# Shaping a Nanobody Interface on a Peptidyl-Prolyl Isomerase

The starting design is a 113-residue nanobody (VHH) that cannot be placed reliably on its target, a eukaryotic peptidyl-prolyl cis-trans isomerase. All structures and shifts in binding described here come from computation, not experiment. Residues are numbered sequentially along each chain rather than by an antibody scheme.

Target sequence: MYASSLFVDMTRSKDEALDLIKKYKQQIEAGEYTFEELARTESDCSSAHSGGDLNFFSRGQMQKPFEDAAFKLEIGEMCGPVYTDSGIHLIKRIA

Starting nanobody: QVQLQESGGGLVQPGGSLRLSCAASGTSISLASMGWYRQAPGKERELVASISSKGRIKYAESVEGRFTISRDNVKNTLYLQMNSLKPEDTAMYYCRDRFPGSWGQGTQVTVSS

Co-folded model of the target and the binder:
Amino acid sequence: MYASSLFVDMTRSKDEALDLIKKYKQQIEAGEYTFEELARTESDCSSAHSGGDLNFFSRGQMQKPFEDAAFKLEIGEMCGPVYTDSGIHLIKRIA
Amino acid sequence: QVQLQESGGGLVQPGGSLRLSCAASGTSISLASMGWYRQAPGKERELVASISSKGRIKYAESVEGRFTISRDNVKNTLYLQMNSLKPEDTAMYYCRDRFPGSWGQGTQVTVSS
């Protein structure tokens, strides 16, 4: 599985993180920004510098809620909000 | 890919201090949300302190005012300064990049007279 993540950690509040994720999702769906553009500026994961690119990963390598959501995606599809124990994600399948 | 190695644990008397270090490779700690966790025998792992990619810091209530999380982006190393240590701080301490969620091997802290 090859996917990207836009991750907002919950060091803020949970409601604040959720509001941000919903905003970014709407902006991407509206074509205002690409997933990769927002990930570079807003993501709290180190993959932000690569537009959220996590490269290839197998089952067992990511937190379970993330894995389960990612493996349901078709190529090019995005989903979210997805909760992990550290924050909230948008996930985009690349391959 | 991500490798995290904790160090700096040991045996210390109540009221003492320790500084834990976490050397990271395969990720840049300046771009990641990072955390220190601990697990005492028979208990669940619990978040002790976190620092977001943007520098926001959160502490567990039980350690606030005594512990300080920090990072050195040049050395790619996360720190936990632990002051005024109590026996209840005895635990295995773990460094974690909070997503994807890699764990270090842990360093033991024992606070005992």

Each mutant is made from, and compared with, the best design so far, called the parent.

## Charged side chains in CDR3 and CDR2

Changing the binder's arginine 96 to phenylalanine, in CDR3, gives a mutant predicted to bind worse. An aromatic ring replaces a positive charge, but neither design has a dependable pose, so contacts cannot explain the result.

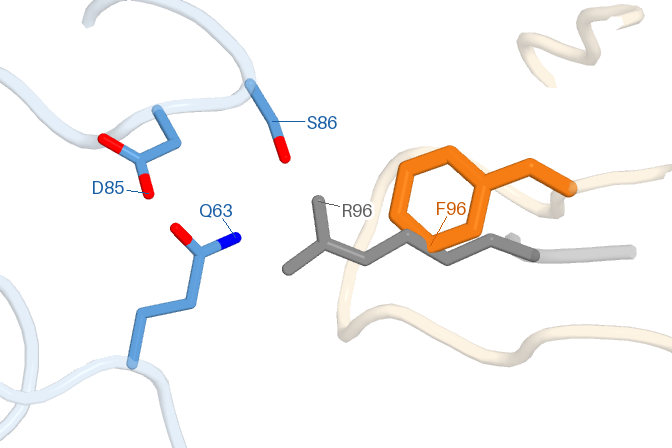
Arginine 96 to phenylalanine, with the old side chain in gray, the new one in orange and target Gln63, Asp85 and Ser86 in blue. Only one of the repeated predictions is pictured each time, with dashes for its possible hydrogen bonds; only those that persist from model to model count as bonds in the text.

Further along CDR3, glycine 101 to arginine is inferior by the score. The loop acquires a long, charged side chain, and the binder's placement stays uncertain.

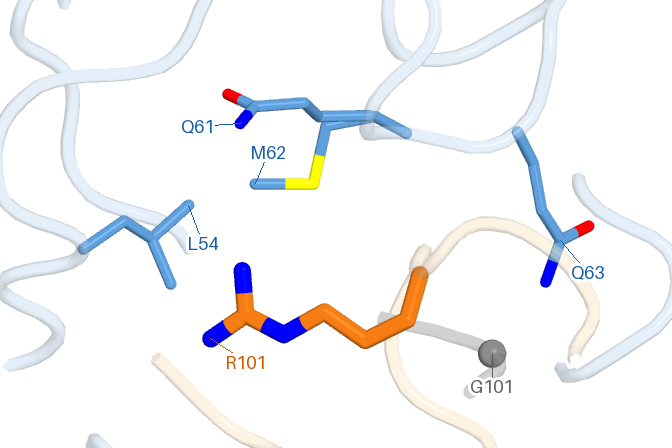
Glycine 101 to arginine, with target Leu54, Gln61, Met62 and Gln63.

With arginine 96 to proline, the nanobody is again predicted to bind worse and remains without a settled pose. Since both phenylalanine and proline fare worse, the arginine may contribute something useful.

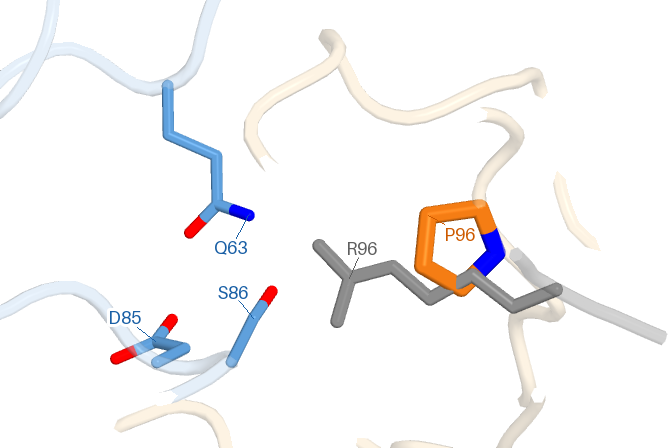
Arginine 96 to proline, with target Gln63, Asp85 and Ser86.

In CDR2, lysine 54 to glutamate is inferior by the score. The charge is reversed, but both poses are too uncertain to identify a partner. The starting design remains the parent.

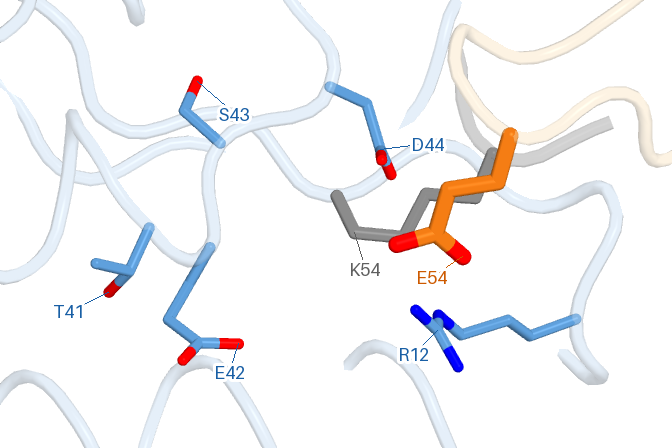
Lysine 54 to glutamate, with target Arg12 and Thr41 through Asp44.

## The middle of CDR3

The change of arginine 98 to isoleucine leaves predicted binding about the same and is not kept. A pose does emerge, in which Ile98 rests against target Ser86 and its backbone hydrogen-bonds to target Gln63 and Ser86.

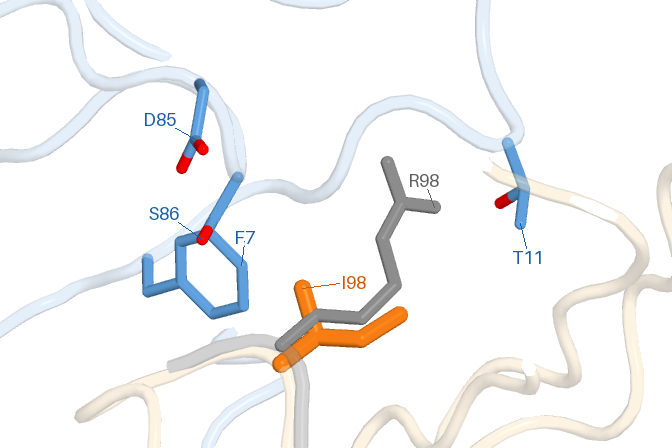
Arginine 98 to isoleucine, with target Phe7, Thr11, Asp85 and Ser86.

Changing arginine 98 to leucine produces a mutant that is predicted to bind better and becomes the parent. Where the arginine had no reliable contacts, Leu98 makes those seen with isoleucine and also lies against target Phe7. Leucine branches farther from the backbone, which may let it reach this ring, so shape seems to matter alongside hydrophobicity.

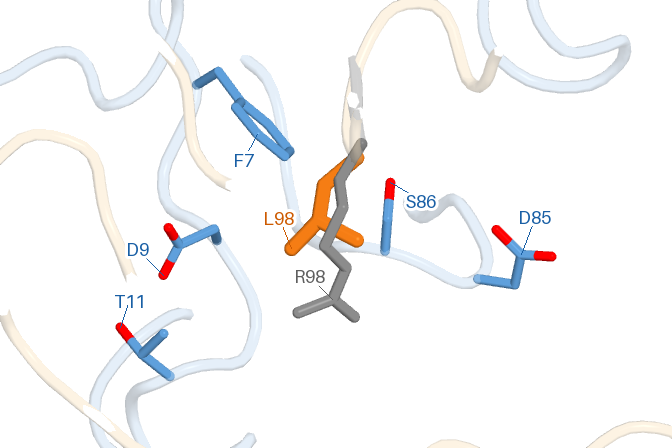
Arginine 98 to leucine, with target Phe7, Asp9, Thr11, Asp85 and Ser86.

On the Leu98 parent, glycine 101 to arginine is predicted to bind worse. Gly101 only grazes target Gln63, yet with arginine the pose becomes uncertain. Its poor showing in both backgrounds suggests that this position tolerates its bulk or charge badly.

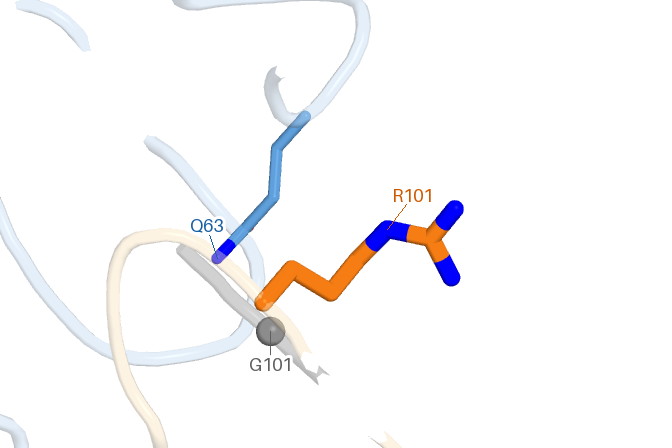
Glycine 101 to arginine on the Leu98 parent, with target Gln63.

## CDR2 near target Arg12, and the CDR3 aromatic ring

The mutant with arginine 56 to glycine is superior by the score and is carried forward. The binder's Arg56 pressed against target Thr11 and Arg12, bringing two positive charges together, whereas Gly56 only brushes Arg12. Relief of repulsion is a plausible cause, although the wider interface also shifts. Binder Thr27 and Ser50 gain hydrogen bonds to target Ser46 and Thr11, respectively, and binder Leu47 settles against Thr11. Meanwhile, binder Ser33 and Lys58 lose hydrogen bonds to the target backbone, and binder Phe99 leaves target Met62.

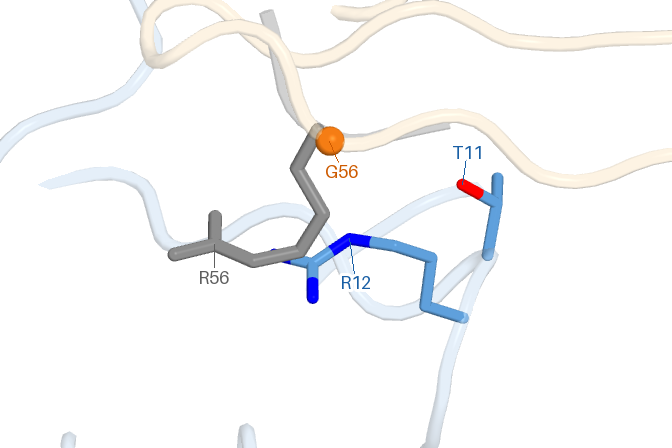
Arginine 56 to glycine, with target Thr11 and Arg12.

After a change of phenylalanine 99 to isoleucine, the nanobody is predicted to bind far worse. The parent's ring nestles among target Phe7, Cys45, Leu54, Phe66 and His89, while the mutant cannot be placed with confidence. This largely hydrophobic pocket appears to need a broad, flat surface that a smaller branched chain cannot supply.

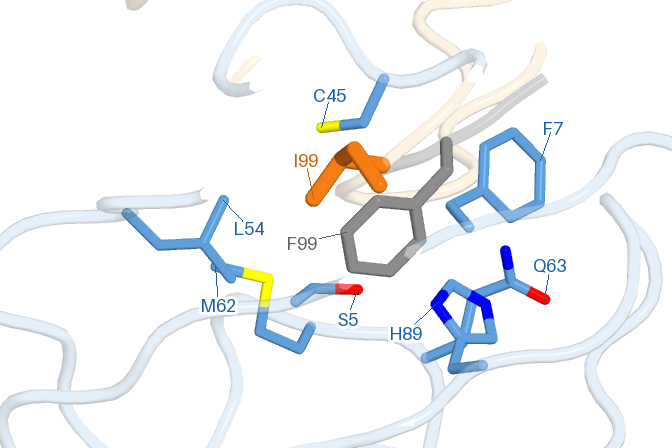
Phenylalanine 99 to isoleucine, with target residues including Phe7, Cys45, Leu54 and His89.

Back in CDR2, isoleucine 57 to glutamine is far inferior by the score. Ile57 scarcely reaches target Arg12, and Gln57 holds no steady contact, so direct interactions do not explain so large a drop. Elsewhere, binder Lys54 loses its packing and hydrogen bond with target Glu42, while binder Phe99 regains target Met62. The isoleucine may support the shape of CDR2.

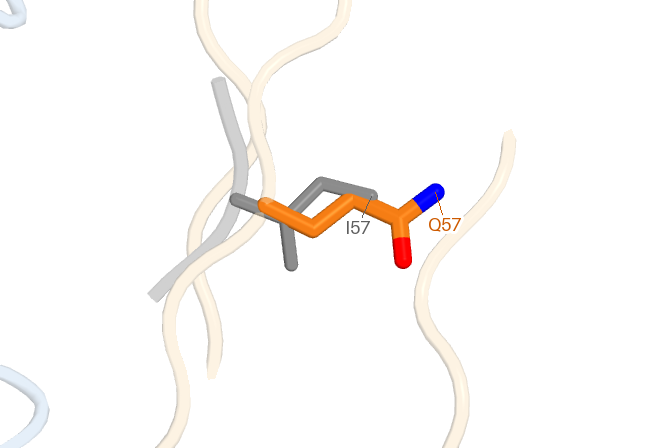
Isoleucine 57 to glutamine, with the old binder laid onto the new pose and no target residue near enough to draw.

## The polar face of CDR2

With serine 52 to aspartate, the mutant is predicted to bind better and becomes the parent. Ser52 made only glancing contact with target Asp9 and Arg12; Asp52 sits against Asp9 and forms a salt bridge with Arg12. Binder Ser53 and Lys54 gain hydrogen bonds to target Asp44 and the Thr41 backbone, respectively.

These gains apparently outweigh several costs. The new carboxylate lies near the like charges of target Asp9 and Asp44. Binder Lys54 also loses its salt bridge to Asp44 and its packing on target Glu42, and binder Ser50 no longer packs against target Thr11.

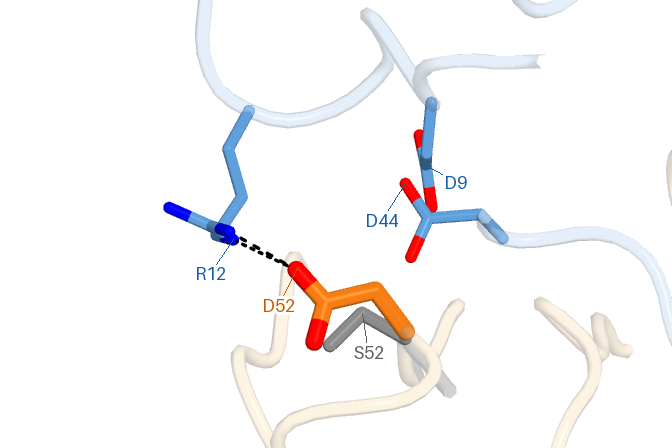
Serine 52 to aspartate, with target Asp9, Arg12 and Asp44.

Nearby, serine 50 to leucine is inferior by the score. A hydrogen bond to target Thr11 gives way to packing against Met10 and Thr11. The binder gains hydrogen bonds through Leu31, Ser33 and Asp52, but its Thr27 and Ala32 lose contacts with target Ser46, and its Leu47 loses Thr11. The larger side chain may nudge the binder into a poorer fit.

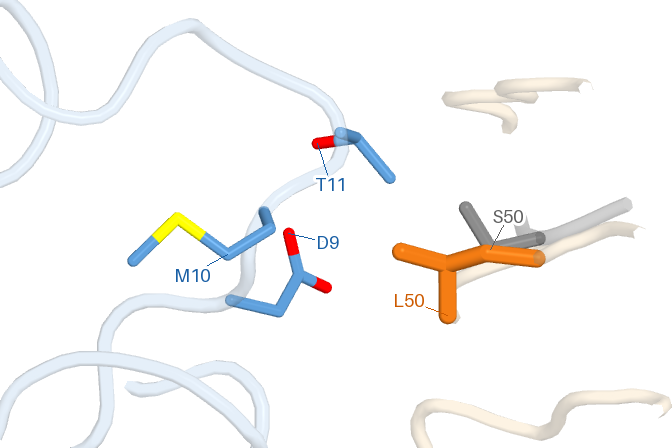
Serine 50 to leucine, with target Asp9, Met10 and Thr11.

Changing glycine 56 to arginine restores the starting residue, and this mutant is predicted to bind better, becoming the parent. Light contact with target Arg12 turns into packing, although the like charges are close again. The earlier comparison favored glycine, and the two backgrounds differ only at position 52. The binder's Asp52 may offset the repulsion enough to make arginine's packing worthwhile.

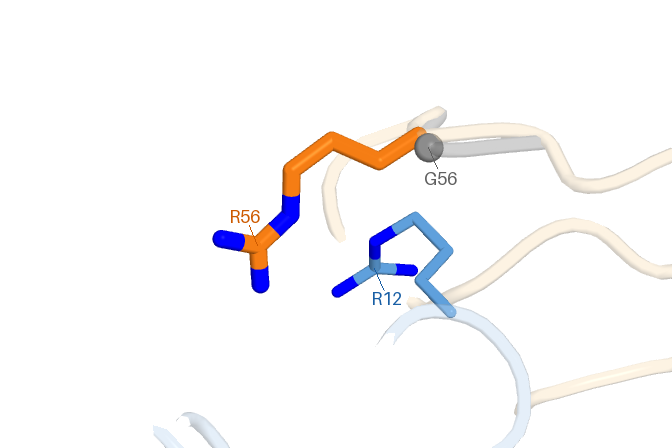
Glycine 56 to arginine, with target Arg12.

At the same position, arginine 56 to aspartate is inferior by the score. Asp56 still lies against target Arg12 and replaces the like-charge pairing with a salt bridge and a backbone hydrogen bond, so its contacts do not account for the outcome. With binder Asp52 already engaging Arg12, another carboxylate may concentrate too much negative charge.

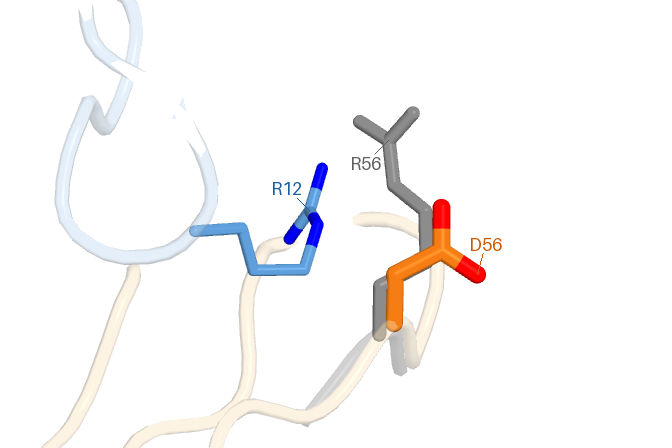
Arginine 56 to aspartate, with target Arg12.

## CDR1 and the flanks of the aromatic ring

In CDR1, serine 28 to aspartate is level with the parent by the score and is not retained. Either residue only skims target Ser46, as expected of a peripheral position. Binder Leu31 gains packing against Ser46 without evident benefit.

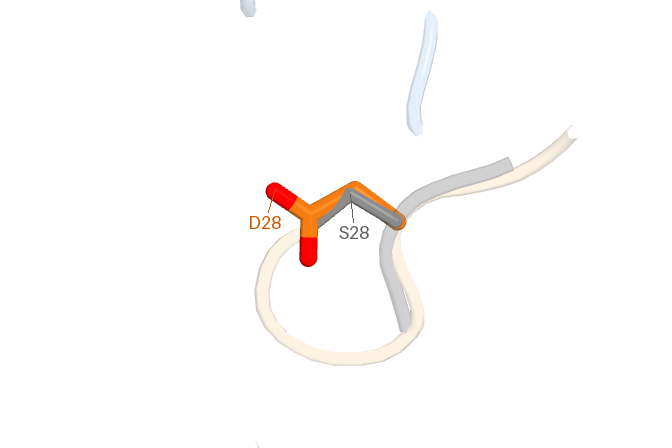
Serine 28 to aspartate, with no target residue near enough to draw.

Returning leucine 98 to arginine gives a mutant predicted to bind far worse. Arg98 stays against target Ser86 and gains a salt bridge to Asp9 and a hydrogen bond to Thr11, but gives up Phe7. Binder Tyr37 loses its hydrogen bond to target Ser86, and binder Leu47 and Ser50 lose their contacts with target Thr11. The new polar interactions seem a poor trade for hydrophobic packing and the surrounding network.

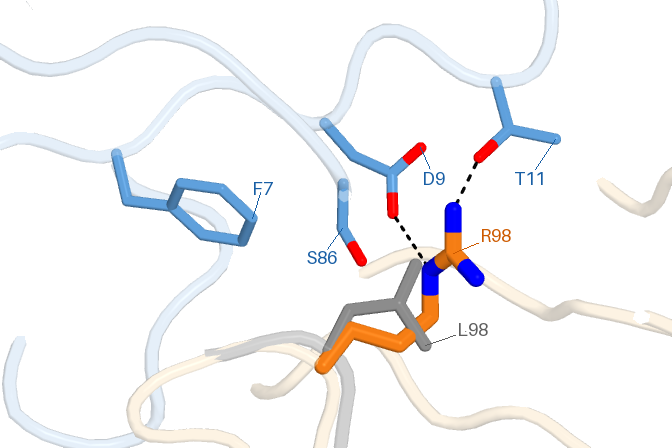
Leucine 98 to arginine, with target Phe7, Asp9, Thr11 and Ser86.

Changing glycine 101 to serine makes no appreciable difference to predicted binding, and the parent stands. Ser101 meets target Gln63 more fully than glycine does, and binder Leu31, Ser50 and Leu98 gain contacts. These gains may be cancelled by lost hydrogen bonds, from binder Tyr37 and Arg96 to target Ser86 and from the binder's Pro100 backbone to Gln63.

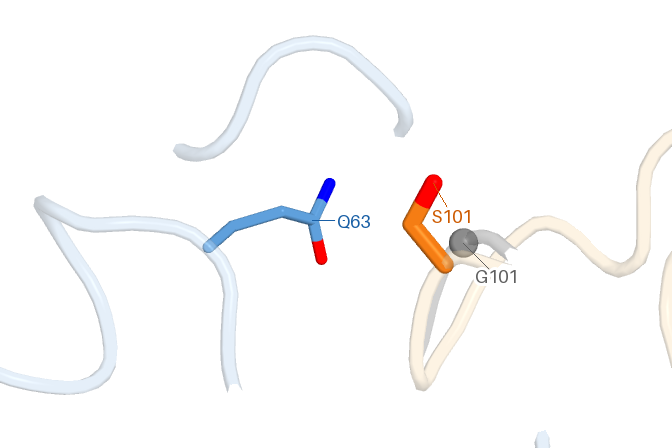
Glycine 101 to serine, with target Gln63.

## The interface as a whole

The best design differs from the start by serine 52 to aspartate and arginine 98 to leucine. It is predicted to bind far better than the starting nanobody, and its interface is modelled with confidence.

Final nanobody: QVQLQESGGGLVQPGGSLRLSCAASGTSISLASMGWYRQAPGKERELVASIDSKGRIKYAESVEGRFTISRDNVKNTLYLQMNSLKPEDTAMYYCRDLFPGSWGQGTQVTVSS

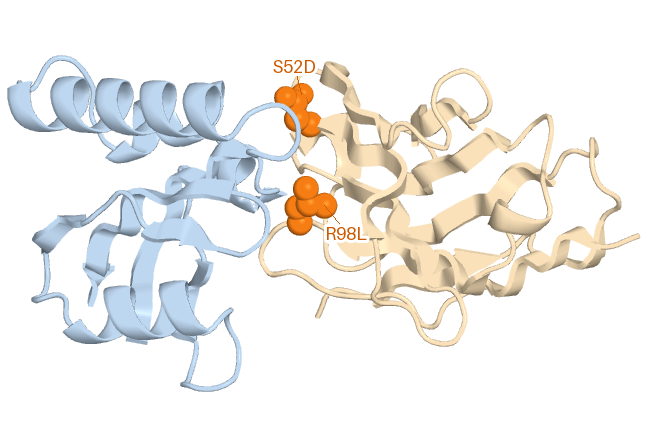
The final complex, with the target in pale blue, the binder in pale orange and the side chains that differ from the start as orange spheres.

The predictions favor a hydrophobic anchor in CDR3, with aromatic Phe99 in the pocket around target Phe7, Leu54 and Phe66, and Leu98 against Phe7. Polar contacts border this anchor: binder Arg96 pairs with target Asp85 and, like binder Tyr37, hydrogen-bonds to target Ser86.

In CDR2, they favor a small hydrogen-bonding Ser50 at target Thr11, an acidic Asp52 at target Arg12, a basic Lys54 at target Glu42, and a hydrophobic Ile57 despite its slight contact. Arginine is preferred to glycine at binder position 56 only with Asp52 present.

Binder positions 28 and 101 accept aspartate and serine, respectively, without gain. The predictions argue against arginine at 98 or 101, isoleucine at 99, phenylalanine or proline at 96, leucine at 50, glutamine at 57, and acidic residues at 54 or 56. A new salt bridge alone is no assurance of better predicted binding to this target.